The target is a desulfoferrodoxin ferrous iron-binding domain-containing protein from Bacillota.

Target sequence: MLYEPKFYKCGVCDAILESITPHCCDDLTCCGKPMELLKANELIALEEKHLPIVKREGNNLTVCVGRVLHPMSKEHSIQWIEVKSKYLEQRITLKKGDDPIATFEVPENVPVTVYSYCNLHGLWKTMS

Starting minibinder: GRPTAEEVMRNVRLEYDEDGRLEVYILEDGKWEPQGWIKPENIFIAFIVMLDDEGYTEEEIAKAMKVLAEKVEEAERAAQ

In silico complex, binder last:
């Protein structure tokens, strides 16, 4: 079974933490305040531009965010895309002016969860 | 029924902006609606992934990419 990480955000400094292993802790703090546990796909009305879509061709997995490409401005952008399998985690950081598109090497038929993070609209995920 | 992948591409318009990116428009209800911009090197893979996500077959997508290639050539000529 693929372990699903938890992502936490600091409301003060905007730091993002991702759990590497399962844990029972539920009171993480940053900057003197509780961190926000991010829930993926929470803003369902915004799914069209945020839900990652994927296409595999051989060992290449291409991710686009989303069905309608997301803006990539300084104020509103996809910050990173992550592909997690049982054996490997891969993440690319995006910046202003990049397209919200990335290709990852994933062996054919290995299940993955794909995450993307929008600085304004939070965490999104798709399973493939 | 739904449009063919070729019909989807016929309703796309591309224009280069001053930074060398492609501005993408889609025809909706008789109006060209802006969809944002994309680097020219990514225009094909972006639409391939989008059409695949909508359930078009590889053969249908290949035909659509020929139409997209014509749209890119039109945009390049207009930018000269």
């Amino acid at each position: 079974m693929l372990y699903e990480p938890k992502f936490y955000k600091c409301g003060v400094c905007d730091a993002i933490l991702e759990s590497i292993t399962p844990h029972c802790c539920d009171d993480l703090t940053c900057c003197g305040k509780p961190m926000e546990l991010l829930k993926a796909n929470e803003l369902i009305a915004l799914e069209e531009k945020h839900l990652p879509i994927v296409k595999r061709e051989g060992n290449n997995l291409t991710v686009c965010v989303g069905r309608v490409l997301h803006p990539m401005s300084k104020e509103h952008s996809i910050q990173w895309i992550e592909v997690k399998s049982k054996y490997l985690e891969q993440r690319i950081t995006l910046k202003k002016g990049d397209d919200p598109i990335a290709t990852f090497e994933v062996p054919e038929n290995v299940p993955v969860t794909v995450y993307s993070y929008c600085n304004l609209h939070g965490l999104w995920k798709t399973m493939s | 029924g739904r449009p063919t992948a070729e019909e989807v591409m016929r309703n796309v318009r591309l224009e280069y902006d001053e930074d060398g990116r492609l501005e993408v428009y889609i025809l909706e209800d008789g109006k060209w609606e802006p969809q944002g911009w994309i680097k020219p090197e990514n225009i094909f893979i972006a639409f391939i992934v989008m059409l695949d996500d909508e359930g078009y077959t590889e053969e249908e997508i290949a035909k659509a990419m020929k139409v997209l290639a014509e749209k890119v050539e039109e945009a390049e000529r207009a930018a000269q």

All structures and outcomes described here are computed rather than measured, and real binding may differ.

With valine 49 to proline installed, the binder is predicted to prove far inferior to the starting design, the initial reference. In the binder's second helix, Val49 lies against target Ile53, Lys55, Thr62 and Cys64. The proline candidate has no reliable placement on the target, plausibly because proline distorts the helix where it meets these strand residues.

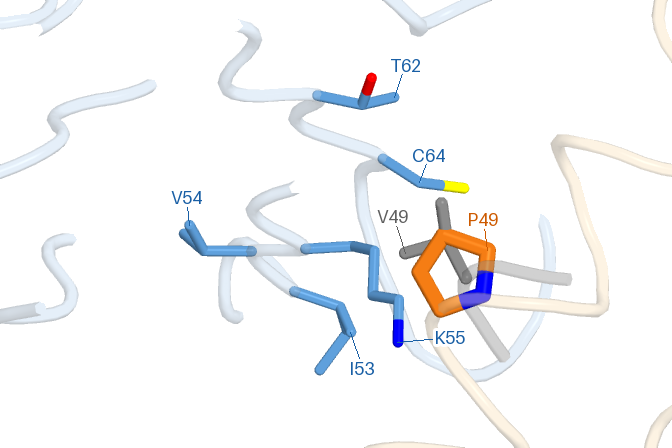
Valine 49 to proline, with the old side chain gray, the new one orange, and target Ile53, Lys55, Thr62 and Cys64 blue. Here and below, any dashes link polar atoms that lie close in one sampled model; the text counts only contacts that most of the models share.

The next candidate changes valine 49 to glutamine. It is predicted to bind far more weakly than the reference. The valine's contacts give way to an uncertain binding mode, suggesting that a longer, polar side chain is ill-suited to the patch around target Ile53 and Cys64.

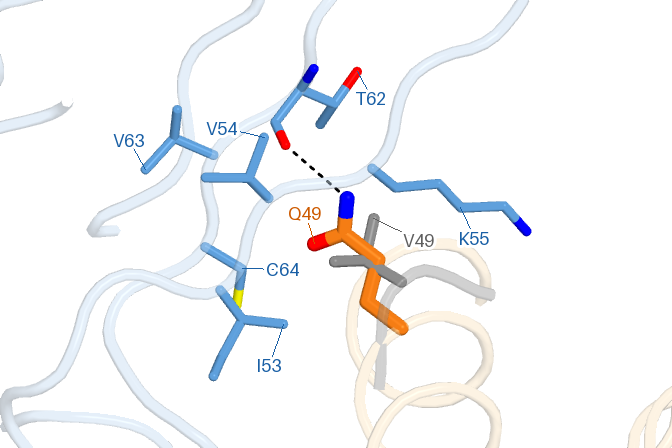
Valine 49 to glutamine, with target Ile53, Lys55, Thr62 and Cys64.

With methionine 50 to isoleucine in place, modelled binding is about the same as for the reference. This second-helix position gives up target Leu69 and meets Ile53 and Arg67 instead. The exchange appears even, and the methionine stays.

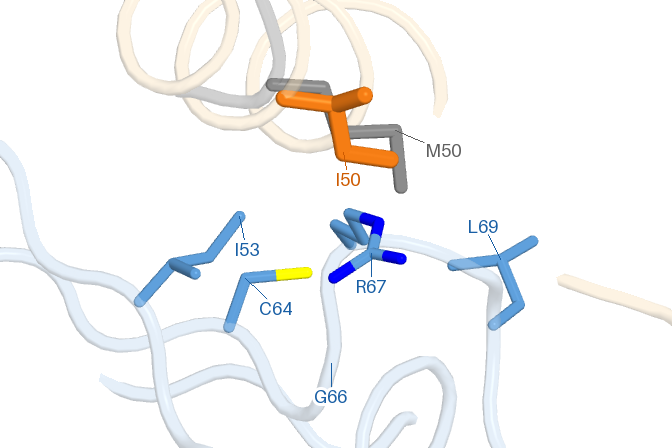
Methionine 50 to isoleucine, with target Ile53, Arg67 and Leu69.

Carrying aspartate 52 to glutamate, the binder is expected to be far inferior. Either acid reaches from the second helix to rest against target Lys55 and form a salt bridge. However, binder Val49 loses target Thr62 and binder Met50 loses target Leu69, while binder Glu54 gains target Arg67. The extra methylene may preserve the charge pair at the cost of shifting the helix.

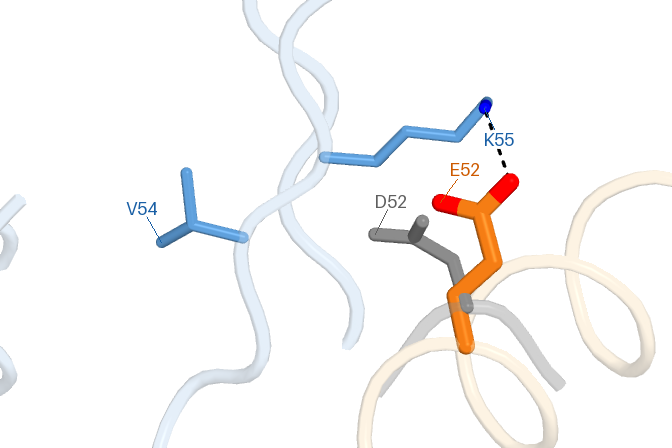
Aspartate 52 to glutamate, with target Val54 and Lys55.

Alanine 46 to isoleucine is evaluated next. This candidate is predicted to bind about as strongly as the reference. Ala46, in the second helix, only grazes target Cys64 and Ile101, whereas isoleucine sits against Leu69, Asp99 and Ile101. Binder Ile45 and Met50 also gain target Ile101 and Val68, respectively. The added contacts bring no evident benefit, and the substitution is dropped.

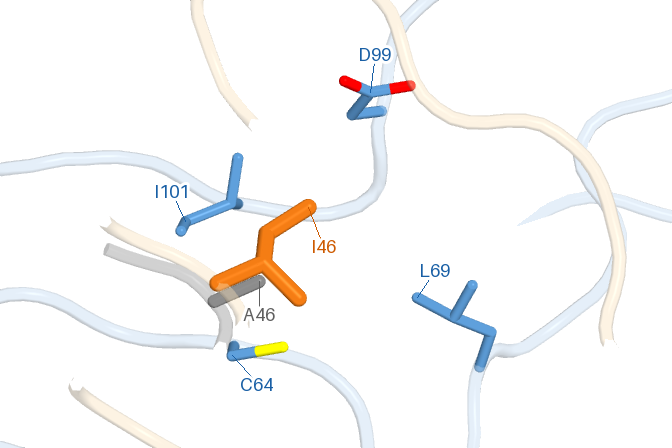
Alanine 46 to isoleucine, with target Cys64, Leu69, Asp99 and Ile101.

With aspartate 52 to lysine in place, computed binding is far weaker than for the reference. A positive charge replaces the acid that paired with target Lys55, and no dependable complex emerges. Repulsion between the two lysines is a likely contributor.

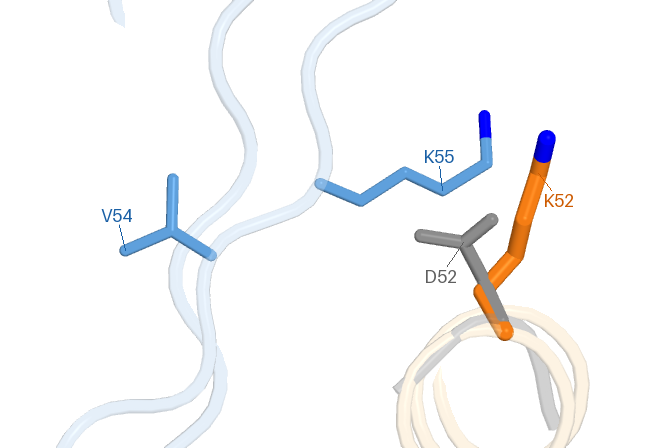
Aspartate 52 to lysine, with target Val54 and Lys55.

With isoleucine 38 to aspartate installed, the binder is predicted to be much poorer. Ile38, in the binder's third strand, contacts target loop residues Leu69 and Asp99, while the candidate cannot be placed with confidence. Aspartate removes nonpolar surface and would bring a negative charge near target Asp99, either of which could hurt.

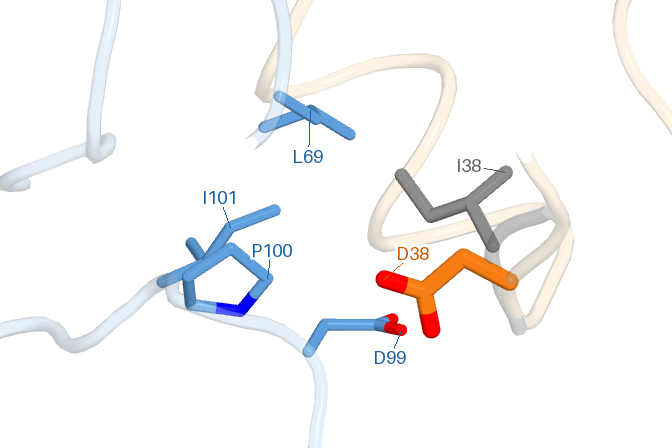
Isoleucine 38 to aspartate, overlaid on the reference pose, with target Leu69, Asp99 and Ile101.

Another candidate changes arginine 21 to glutamine. Its predicted binding roughly matches that of the reference. Arg21, in the binder's second strand, has no consistent target contact, and glutamine only brushes target Gly97 and Asp99. Binder Glu54 gains a salt bridge to target Arg67 while binder Met50 loses target Leu69, changes that may offset each other. The arginine is retained.

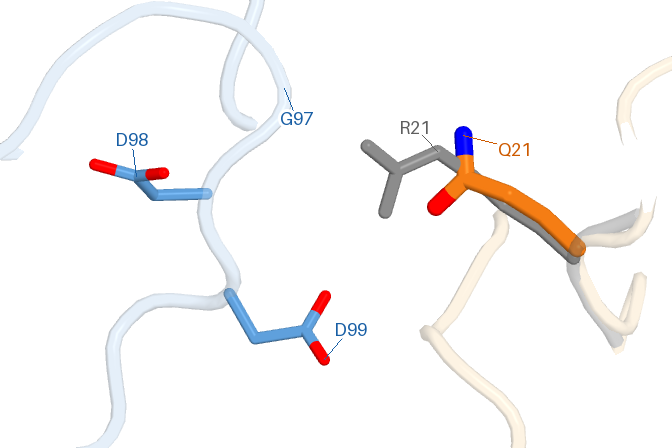
Arginine 21 to glutamine, with target Gly97, Asp98 and Asp99.

With tryptophan 37 to isoleucine in place, predicted binding is stronger, and this candidate becomes the reference. The third-strand tryptophan makes only glancing contact with target Asp99, and isoleucine meets Leu69 and Asp99 just as lightly. These contacts do not explain the gain, although a β-branched residue may help by favoring the strand conformation.

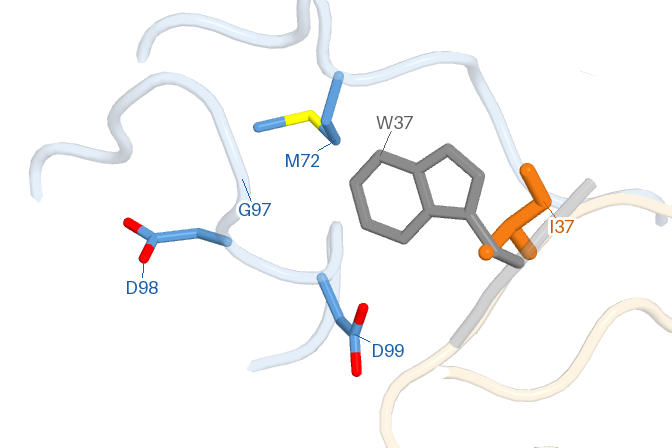
Tryptophan 37 to isoleucine, with target Met72, Gly97, Asp98 and Asp99.

With valine 49 to alanine installed, the binder is expected to prove inferior. In the new reference, Val49 spans target Ile53, Val54, Lys55, Thr62 and Cys64, of which alanine keeps only Ile53. Binder Met50 also loses target Leu69, while binder Asn42 and Glu54 pick up target Ile101 and Arg67, respectively. A methyl group appears too small to cover the patch.

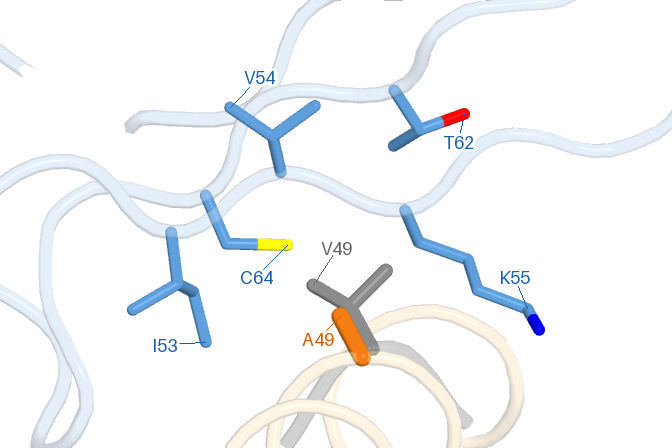
Valine 49 to alanine, with target Ile53, Val54, Lys55, Thr62 and Cys64.

Valine 49 to tyrosine is then evaluated. This candidate is modelled as binding far more weakly than the reference. It finds no well-defined position on the target, probably because the aromatic ring exceeds the space that valine fills against the target's strands.

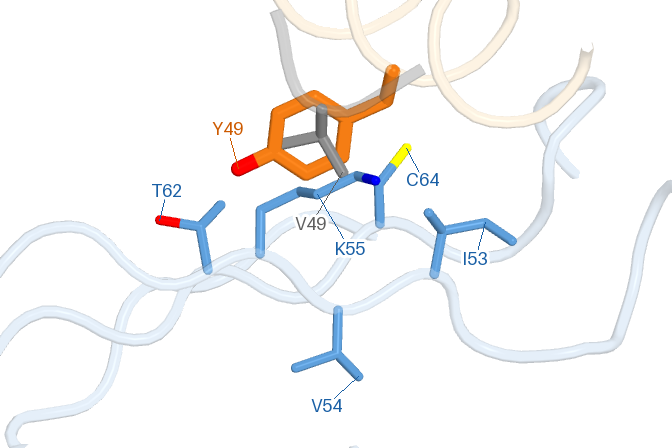
Valine 49 to tyrosine, with target Ile53, Val54, Lys55, Thr62 and Cys64.

With valine 49 to aspartate in place, expected binding is far weaker than for the reference. The bound arrangement is again uncertain. Aspartate is close to valine in size, but the cost of burying its charge presumably outweighs any attraction to target Lys55.

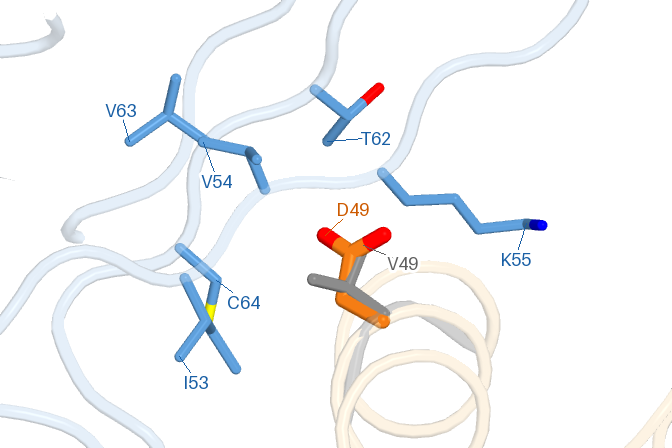
Valine 49 to aspartate, overlaid on the reference pose, with target Ile53, Lys55, Thr62 and Cys64.

With methionine 50 to isoleucine installed, now alongside Ile37, the binder is predicted to prove superior and becomes the reference. As before, the position trades target Leu69 for Ile53 and Arg67, where a branched hydrocarbon can meet the nonpolar parts of both side chains. The same trade was neutral with binder Trp37, so the benefit seems to depend on the background, for reasons the contacts do not reveal.

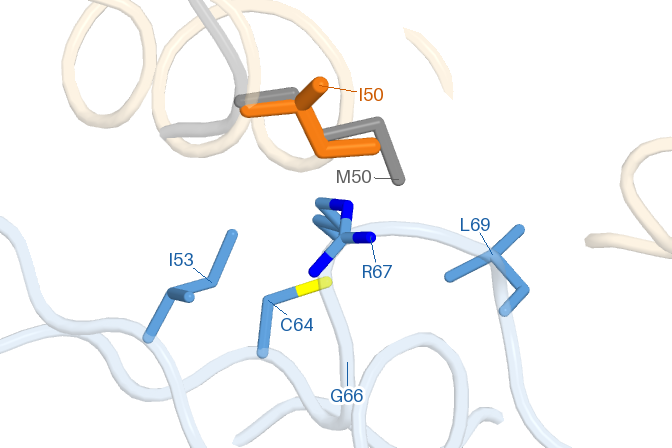
Methionine 50 to isoleucine, with target Ile53, Cys64, Arg67 and Leu69.

The following candidate changes isoleucine 50 to threonine. It is predicted to bind more weakly than the reference. Threonine keeps the contact with target Arg67 but no longer reaches Ile53. Both side chains are β-branched, so the smaller size or greater polarity of threonine is the probable cause.

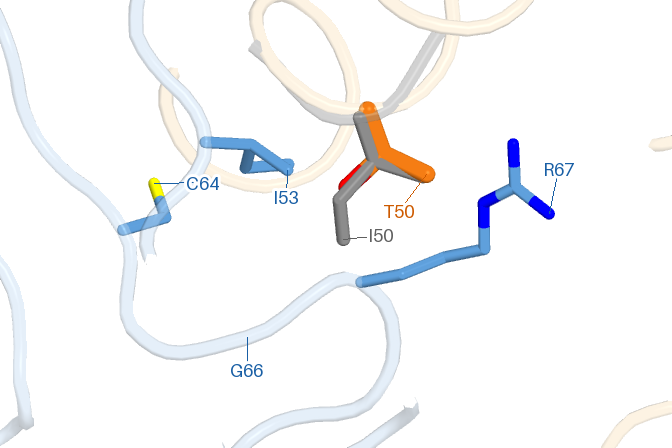
Isoleucine 50 to threonine, with target Ile53, Cys64, Gly66 and Arg67.

With isoleucine 38 to lysine in place, computed binding is about level with the reference, which is kept. The packing against target Leu69 and Asp99 is replaced by a hydrogen bond from the lysine's backbone to Asp99. Binder Ile37 now leans on target Leu69, and binder Gln35 hydrogen-bonds to the backbone of target Arg67, perhaps compensating. This tolerance suggests that negative charge contributed to the earlier result with aspartate.

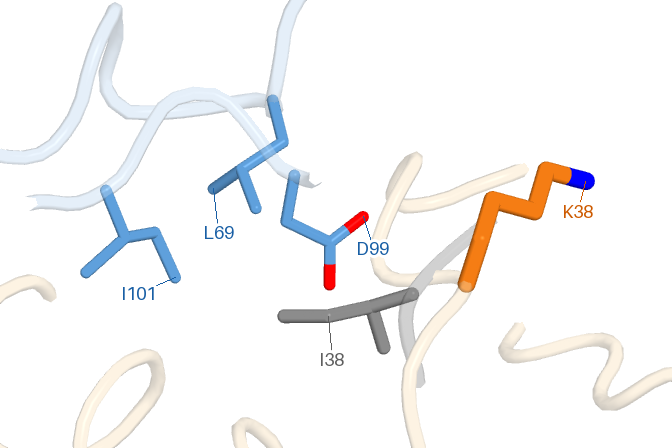
Isoleucine 38 to lysine, with target Leu69, Asp99 and Ile101.

Carrying glutamine 35 to tryptophan, the binder is expected to be superior, and it becomes the reference. Gln35, in the third strand, touches target Val68 and shares a backbone-to-backbone hydrogen bond with Leu69. Tryptophan keeps both, adds packing against Leu69 and hydrogen-bonds to the backbone of target Arg67. Its broad ring and NH donor plausibly suit this loop. The gain comes even though binder Ile50 loses target Ile53 and binder Glu58 approaches the like-charged target Glu57.

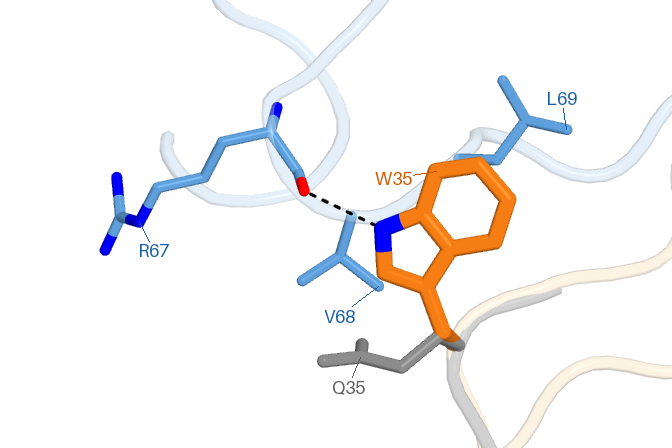
Glutamine 35 to tryptophan, with target Arg67, Val68 and Leu69.

Isoleucine 37 to leucine is evaluated next. This candidate is predicted to bind about as strongly as the reference and is not carried forward. Both residues only skim target Leu69 and Asp99. Since leucine is not β-branched, the earlier gain here may owe more to replacing tryptophan with a smaller aliphatic residue than to strand preference.

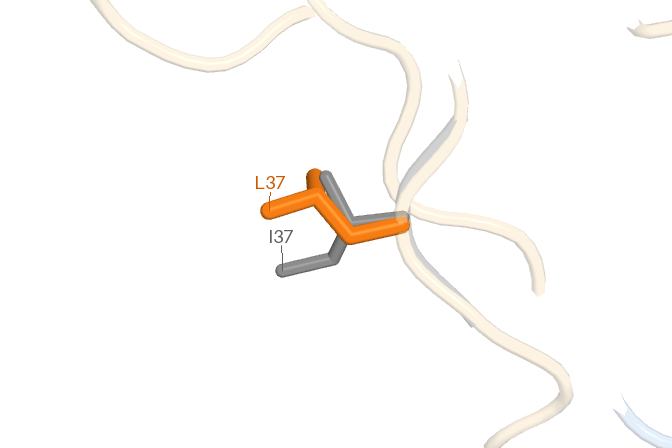
Isoleucine 37 to leucine, with no target residue near enough to be drawn.

With isoleucine 45 to proline in place, modelled binding is about the same, and the reference stands. This second-helix position moves from target Thr62 to Ile101, which binder Asn42 now also contacts. Binder Glu58 leaves target Glu57 and takes over from binder Asp52 in the salt bridge with target Lys55. Proline may be tolerated here, unlike at position 49, because it lies nearer the start of the helix.

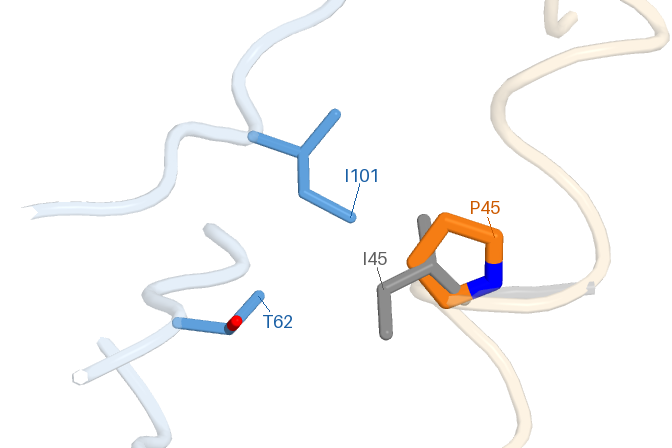
Isoleucine 45 to proline, with target Thr62 and Ile101.

The best design combines tryptophan 37 to isoleucine, methionine 50 to isoleucine and glutamine 35 to tryptophan. It is predicted to bind far better than the starting design, with a confidently modelled interface.

Final sequence: GRPTAEEVMRNVRLEYDEDGRLEVYILEDGKWEPWGIIKPENIFIAFIVILDDEGYTEEEIAKAMKVLAEKVEEAERAAQ

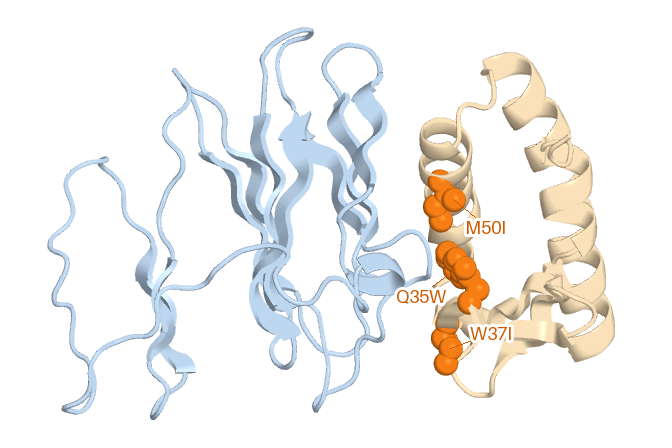
The final complex, with the target pale blue, the binder pale orange and the side chains that differ from the start as orange spheres.

The predictions favor a binder that lays its second helix across the target's strands and its third strand along the neighboring loops. On the helix, they favor a compact, nonpolar valine at 49 against target Ile53, Lys55, Thr62 and Cys64, isoleucine at 50 beside target Arg67, and aspartate at 52 paired with target Lys55. On the strand, they favor tryptophan at 35 along target Arg67 to Leu69, isoleucine or leucine at 37, and isoleucine or lysine at 38. Binder Lys39 and Asn42 hydrogen-bond to target Asp99, and binder Ile48 and Asp53 contact target Lys55 and Ile53, respectively, although alternatives at these positions are untested. The predictions disfavor proline, alanine, glutamine, tyrosine or aspartate at 49, threonine at 50, glutamate or lysine at 52, and aspartate at 38.